Engineer: A tryptophan stands out on a helix near the end of our target, a CopG family ribbon-helix-helix protein from Actinomycetota. The binder is a nanobody, and both chains are numbered sequentially, without an antibody scheme.

Target: MAGSKQFSVRVATPVFAALERRAREAGESRTALVERYIDEGLRLDAHPRIWFREAGAARRPAILGTRLDVWQVIETIRQNNNSVVEAAEYLEVPLGHVEACVGYYVEYKDEIDEWTAREQEAAEQAETAWRRSHELFA

Starting nanobody: EVQLVESGGGLVQTGGSLRLSCTASGSMIILNYLGWYRQVPGTQYELVAGITLVLRKFYEDSVKGRFTISRDNAKNTLYLQMNSLKPEDTGMYYCAGYDKYDNEYSWGQGTQVTVSS

Co-folded model of the target and the binder:
Amino acid sequence: MAGSKQFSVRVATPVFAALERRAREAGESRTALVERYIDEGLRLDAHPRIWFREAGAARRPAILGTRLDVWQVIETIRQNNNSVVEAAEYLEVPLGHVEACVGYYVEYKDEIDEWTAREQEAAEQAETAWRRSHELFA
Amino acid sequence: EVQLVESGGGLVQTGGSLRLSCTASGSMIILNYLGWYRQVPGTQYELVAGITLVLRKFYEDSVKGRFTISRDNAKNTLYLQMNSLKPEDTGMYYCAGYDKYDNEYSWGQGTQVTVSS
Repeated sequence: MAGSKQFSVRVATPVFAALERRAREAGESRTALVERYIDEGLRLDAHPRIWFREAGAARRPAILGTRLDVWQVIETIRQNNNSVVEAAEYLEVPLGHVEACVGYYVEYKDEIDEWTAREQEAAEQAETAWRRSHELFA
Repeated sequence: EVQLVESGGGLVQTGGSLRLSCTASGSMIILNYLGWYRQVPGTQYELVAGITLVLRKFYEDSVKGRFTISRDNAKNTLYLQMNSLKPEDTGMYYCAGYDKYDNEYSWGQGTQVTVSS
């Protein structure tokens, strides 16, 4: 069972207004948005080479400044003999960035494994659609 | 937009081998999916083999064990090694790529593979 703690904070009126505006734009409750901001802010402090990239409807942990998701880097390591060095060479990113993904993965393993499973399932469905969609390019 | 150019097609006897290459004009890292398709004129395109950025590979059933797809990001090149070729492998082979984050498809112009009996 996940524990939770309640606390209160006072924020400046313009900050509160901006928060409300952002919650409406994102389609999230104000509470959910605040919880996400706190969680992501703490993760960014601990893992400064990771960011939460918004792609479609999802926010995904990725190497800062790139389109390489943490789950992709971890899976690439597995596909390159469990070698961080070989994965960095294959993905053409600095070794330190791949190592940052490993550090993030160690802390958020279940979350990243869930991303991996979800993306592999989506790839299977996309493969089926990809086969069918190219019947239209004759 | 990434441009794709195929090469390596030709005439080969049954049982022979060919290696197709597909060179990209830009970094292949942005292409989440790369693949080879083939078509005999008057028929539908058929996925032959595909490969993702994380090296997950897919093969059409009739080519499994005979064809091997691979990618070399440093050379911006996708390969299809075709062994034990059969007359039914004859067709125009196209390289295709998909950038799912920009929802953009790229197609080459094709390379002809002809397998004689």

How does the nanobody meet this surface?

Analyst: Its framework rests on that tryptophan, the target's Trp130. CDR2 covers the target's Gln72, Glu75 and Tyr90, while CDR3 reaches its Arg53, Arg60 and Arg67. All structures and binding effects here are computed from modelled interfaces, not measured.

Engineer: The first mutant has Asn32→Asp in CDR1, Phe58→Arg in CDR2 and Tyr105→Ser in CDR3. What happens?

Analyst: The predicted effect is strongly positive, and this becomes the parent for further replacements. Phe58 only packed against the target's Glu127, whereas arginine forms a salt bridge with it. Binder Tyr37 also gains a hydrogen bond to that glutamate. Asp32 and Ser105 merely graze the target, so charge pairing is the likeliest explanation, though it isn't isolated.

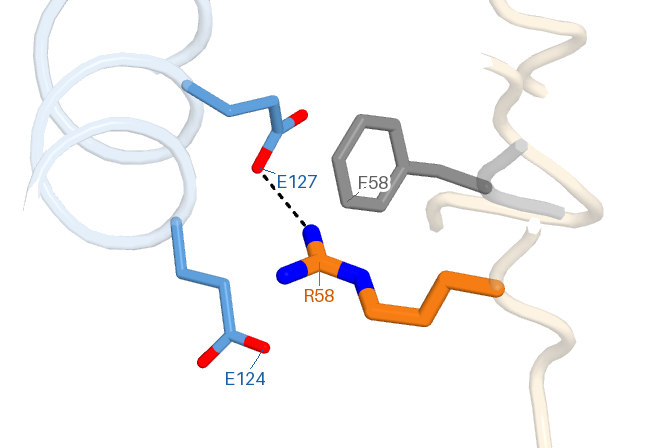
Phe58→Arg beside target Glu124 and Glu127, with the old side chain gray, the new one orange and target residues blue. Throughout, dashed lines are the polar contacts of just the one model drawn; some don't hold up in repeat predictions, and the text doesn't count them.

Engineer: What about Met28→Leu and Ile30→Met in CDR1, with Tyr101→Asp in CDR3?

Analyst: The predicted effect is positive, so all three carry forward. Tyr101 lay against the target's Arg67, but aspartate bridges to Arg53, Arg60 and Arg67 together, a natural match for a basic patch. Met30 adds packing and a backbone hydrogen bond to that same Arg67 and may share the credit. Position 28 makes no lasting contact either way.

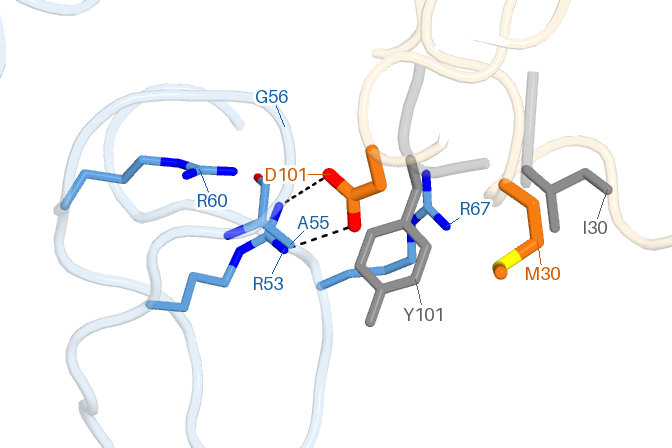
Tyr101→Asp and Ile30→Met with target Arg53, Arg60 and Arg67.

Engineer: And Tyr33→Asp in CDR1 with Lys100→Pro in CDR3?

Analyst: Here the predicted effect is strongly negative. Tyr33 packed against the target's Glu127 and Trp130; aspartate holds neither and may be repelled by the glutamate. Proline touches target Arg67 but gives up the lysine's salt bridge to Glu119. The binder's Asp99 and Asp101 each lose a bridge too, perhaps because proline constrains the loop.

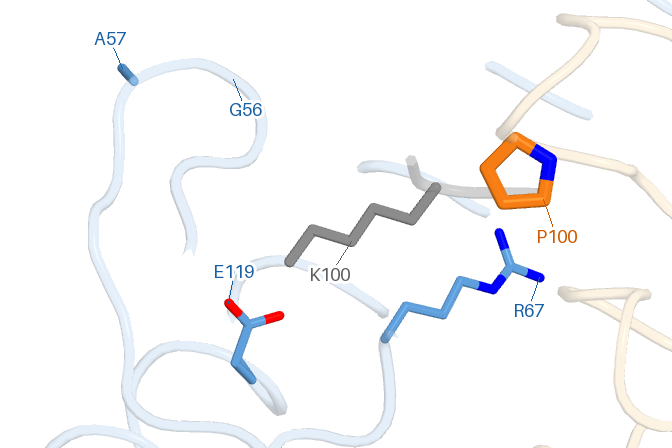
Lys100→Pro near target Gly56, Arg67 and Glu119.

Engineer: How do Leu53→Ile, Arg58→Ser and Asp101→Asn fare?

Analyst: They have a large negative predicted effect. Asparagine resembles aspartate in shape but is neutral, and three salt bridges dwindle to a hydrogen bond with target Arg53 and packing on Arg67. Ser58 loses the arginine's light contact with the target, while Ile53 keeps the backbone hydrogen bond to target Tyr90. The missing charge at 101 is the main suspect.

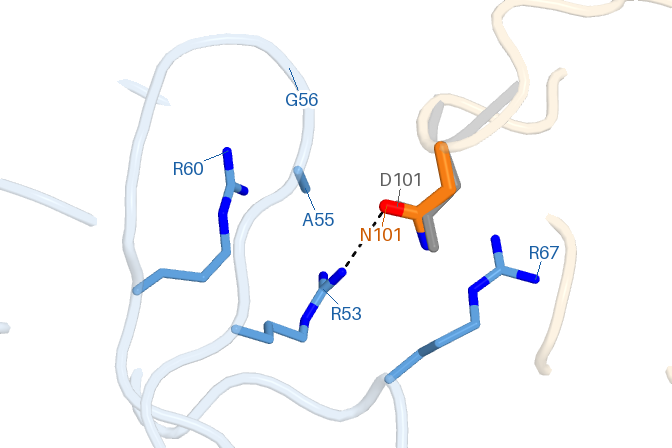
Asp101→Asn among target Arg53, Arg60 and Arg67.

Engineer: Suppose we take Met30→Tyr, plus Val54→Gly and Arg56→Asn in CDR2.

Analyst: The predicted effect is negative by a wide margin. Val54 nestled against the target's Trp71, Gln72 and Glu75, and glycine has no side chain to fill that space. Asn56 exchanges a salt bridge to target Glu75 for contact with Gln79. Tyr30 packs on target Arg67 and Leu68 but loses the backbone bond. The whole nanobody shifts, plausibly because CDR2 has lost its grip.

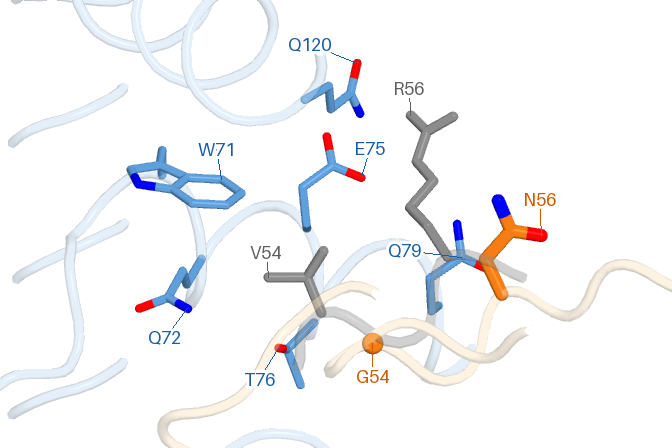
Val54→Gly and Arg56→Asn facing target Trp71, Gln72, Glu75 and Gln79.

Engineer: What comes of Leu53→Lys and Arg56→Met, with Tyr98→His in CDR3?

Analyst: A negative predicted effect. Lys53 retains the backbone bond to target Tyr90, and His98 packs on target Trp130, which the tyrosine only brushed. Methionine, however, reaches target Gln79 and cannot pair with Glu75. That lost salt bridge may outweigh the added packing.

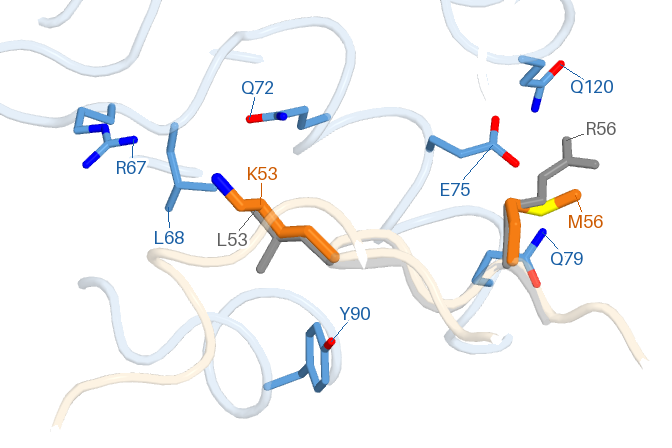
Leu53→Lys and Arg56→Met near target Glu75, Gln79 and Tyr90.

Engineer: And Tyr33→Leu, Arg56→Lys and Tyr98→Glu?

Analyst: This mutant's predicted effect is strongly negative. Lysine preserves the bridge to target Glu75, so lost charge at 56 isn't the explanation. Leu33 keeps target Glu127 but releases Trp130, and Glu98 makes no stable contact. Binder Ala96 leaves that tryptophan too. Removing two rings and adding an acid near an acidic helix may be the cost.

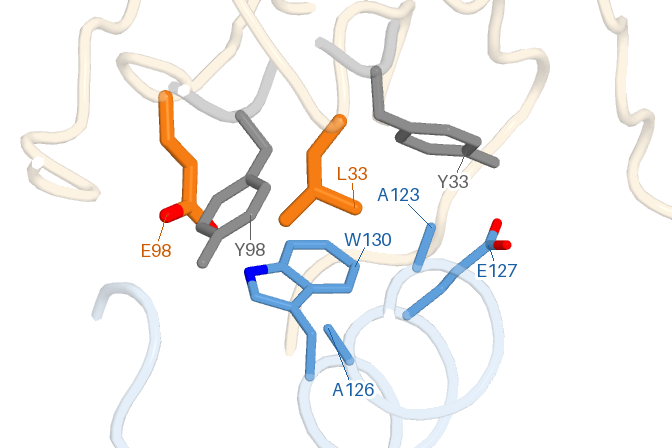
Tyr33→Leu and Tyr98→Glu beside target Glu127 and Trp130.

Engineer: What do Tyr33→His and Ser105→Gly do?

Analyst: Their predicted effect is positive, making this the new parent. The replaced residues don't explain it: His33 keeps target Glu127 but loses Trp130, much as leucine did, and Gly105 touches that tryptophan less than serine. Binder Asp101 even loses its bridge to target Arg60. However, framework Tyr45 gains packing and a backbone hydrogen bond at target Arg131, and binder Leu53 regains target Leu91. The smaller side chains may let the nanobody settle differently.

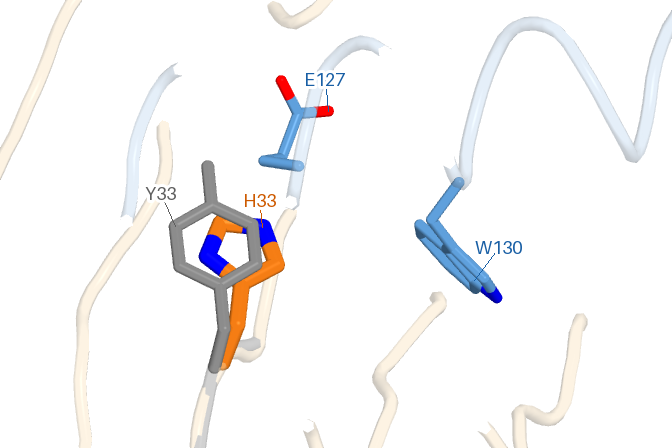
Tyr33→His next to target Glu127 and Trp130.

Engineer: How about Tyr98→Leu and Ser106→Thr, both in CDR3?

Analyst: The predicted effect comes out negative. In this parent, Tyr98 packs on the target's Glu127 and Trp130 and hydrogen bonds to the Glu127 backbone. Leucine packs on target Ala126 and Trp130 but cannot supply that bond, and binder Tyr37 loses packing as well. Position 106 only skims the tryptophan either way, which points toward the loss of Tyr98.

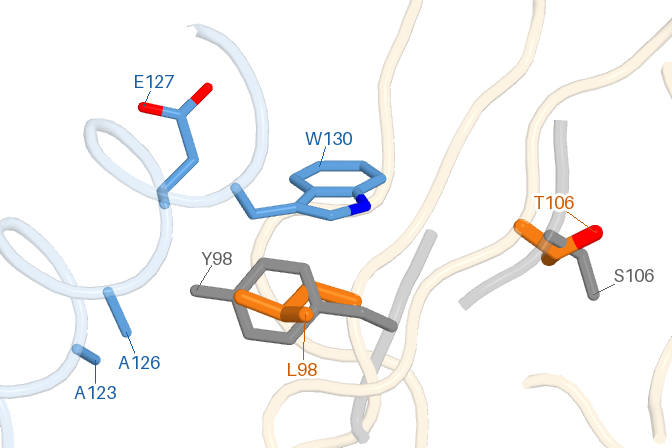
Tyr98→Leu and Ser106→Thr by target Ala126, Glu127 and Trp130.

Engineer: And Tyr98→Leu combined with Met30→Leu and Leu53→Tyr?

Analyst: Together they give a large negative predicted effect. Position 98 suffers the same loss, while Leu30 packs more closely on target Arg67. Tyr53 hydrogen bonds to target Gln72 but abandons Tyr90 and Leu91, and binder Asp32 loses its own bond to that glutamine. The bulky ring may disrupt more than it adds.

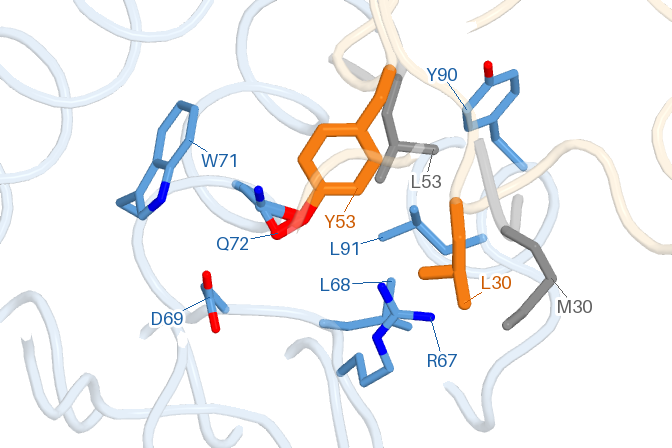
Leu53→Tyr and Met30→Leu near target Arg67, Gln72, Tyr90 and Leu91.

Engineer: What follows from Asp32→Ser, with Ala96→Pro and Gly105→Glu in CDR3?

Analyst: A strongly negative predicted effect. The parent's Asp32 hydrogen bonds to target Gln72, and serine does not. Pro96 loses the alanine's packing on target Trp130, although Glu105 gains a hydrogen bond to it. The binder's His33 and Tyr37 both leave target Glu127, suggesting that proline or the added acid disturbs the fit along this helix.

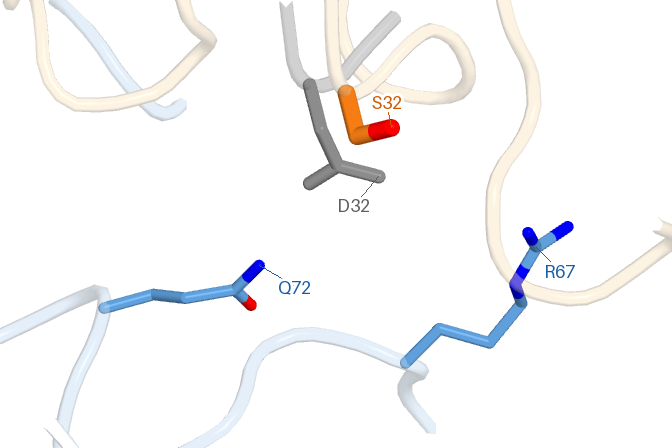
Asp32→Ser with target Arg67 and Gln72.

Engineer: Consider Asp99→Ala and Gly105→Pro in CDR3.

Analyst: For this pair the predicted effect is negative. Proline packs better than glycine on target Trp130, but alanine forfeits the salt bridge to target Arg67. Binder Tyr45 also loses its backbone bond to target Arg131. Either the missing charge or a stiffer loop could be responsible.

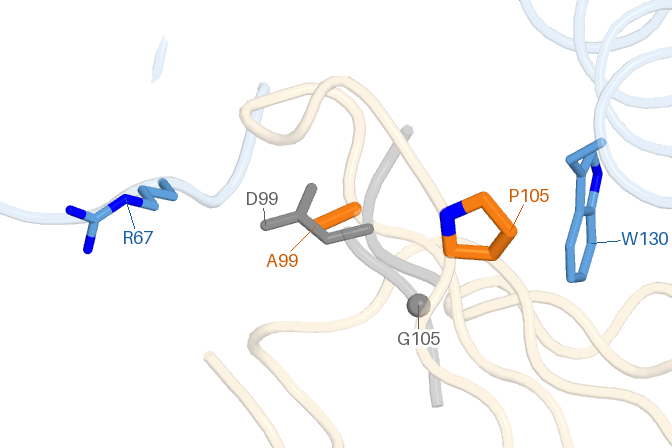
Gly105→Pro and Asp99→Ala with target Trp130 and Arg67.

Engineer: What about Leu53→Val, Leu55→Gln and Asp99→Glu?

Analyst: The predicted effect is large and negative. Glu99 still bridges to target Arg67. Val53 keeps the backbone bond to target Tyr90 but no longer reaches Leu91. Gln55 stays on target Tyr90 and trades packing on Gln79 for a hydrogen bond to Asn80. Binder Val54 also leaves target Trp71, so weaker hydrophobic packing across CDR2 is a reasonable inference.

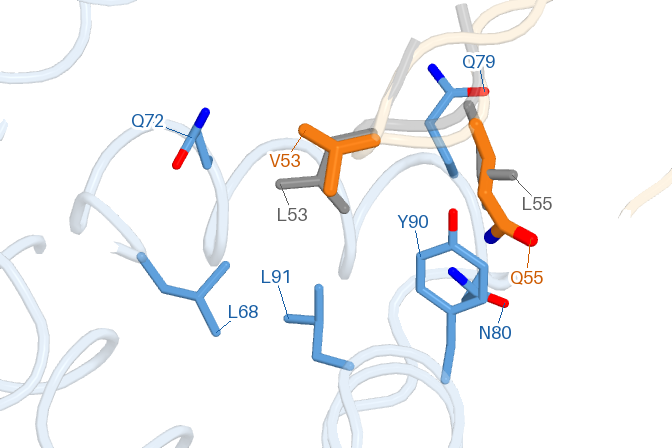
Leu53→Val and Leu55→Gln around target Gln79, Asn80, Tyr90 and Leu91.

Engineer: And Asp32→Asn, Leu55→Trp and Asp99→Glu?

Analyst: Strongly negative is again the predicted effect. Asn32 loses the bond to target Gln72. Trp55 packs on target Glu75 and Gln79 but leaves Tyr90, and the nanobody changes position, possibly to accommodate the ring. Glu99 keeps its bridge, yet it appears in both this mutant and the previous one, so its extra length cannot be ruled out.

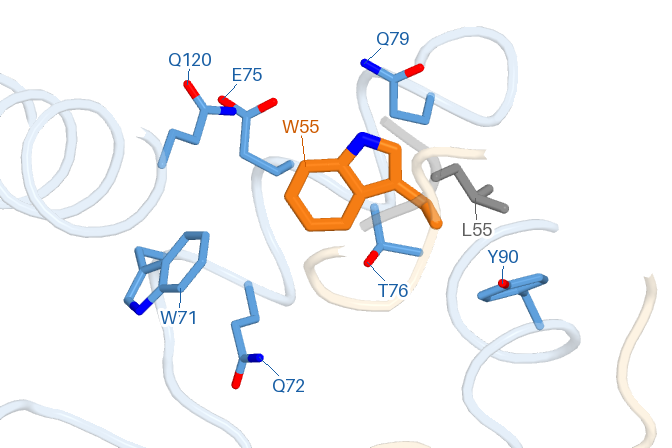
Leu55→Trp beside target Glu75, Gln79 and Tyr90.

Engineer: How do Arg58→Asn, Lys100→Ile and Asn103→Ile compare with the parent?

Analyst: Their predicted effect is negative. Ile100 removes a positive charge near the target's Arg53 and Arg60, and Ile103 gains a backbone hydrogen bond to target Trp130. But Asn58 loses both the salt bridge to target Glu127 and packing on Glu124. That loss may outweigh the gains, including relief from repulsion with target Arg131.

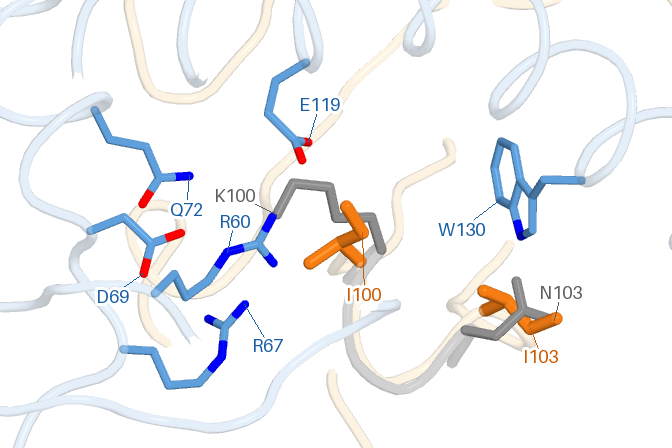
Lys100→Ile and Asn103→Ile near target Arg60, Arg67, Glu119 and Trp130.

Engineer: Which design is best overall?

Analyst: The current parent, carrying Met28→Leu, Ile30→Met, Asn32→Asp, Tyr33→His, Phe58→Arg, Tyr101→Asp and Tyr105→Gly. Its predicted binding is far better than the starting nanobody's, and its interface is modelled with confidence.

Final nanobody: EVQLVESGGGLVQTGGSLRLSCTASGSLIMLDHLGWYRQVPGTQYELVAGITLVLRKRYEDSVKGRFTISRDNAKNTLYLQMNSLKPEDTGMYYCAGYDKDDNEGSWGQGTQVTVSS

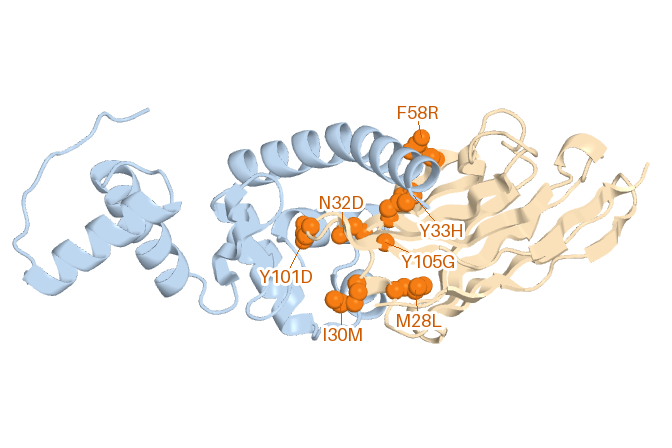
The final complex, with the target pale blue, the binder pale orange and side chains that differ from the start as orange spheres.

Engineer: So what does this target want from a binder?

Analyst: The predictions favor matched charges around snug packing, though the replacements come in groups and individual roles remain inferred. The binder's Asp99 and Asp101 suit the target's Arg67 and Arg53, while its Arg56 and Arg58 pair with target Glu75 and Glu127. Binder Asp32 hydrogen bonds to target Gln72.

In CDR2, the predictions favor Leu53, Val54 and Leu55, moderately sized hydrophobic residues covering the target's Trp71, Tyr90 and Leu91. Around target Glu127 and Trp130, they favor the binder's His33, Tyr37 and Tyr98, with small residues at 96 and 105. Framework Tyr45 extends that contact along the helix.

They disfavor neutralizing the paired charges, adding acids at 33, 98 or 105, putting proline in CDR3, and placing large rings at 53 or 55 or glycine at 54.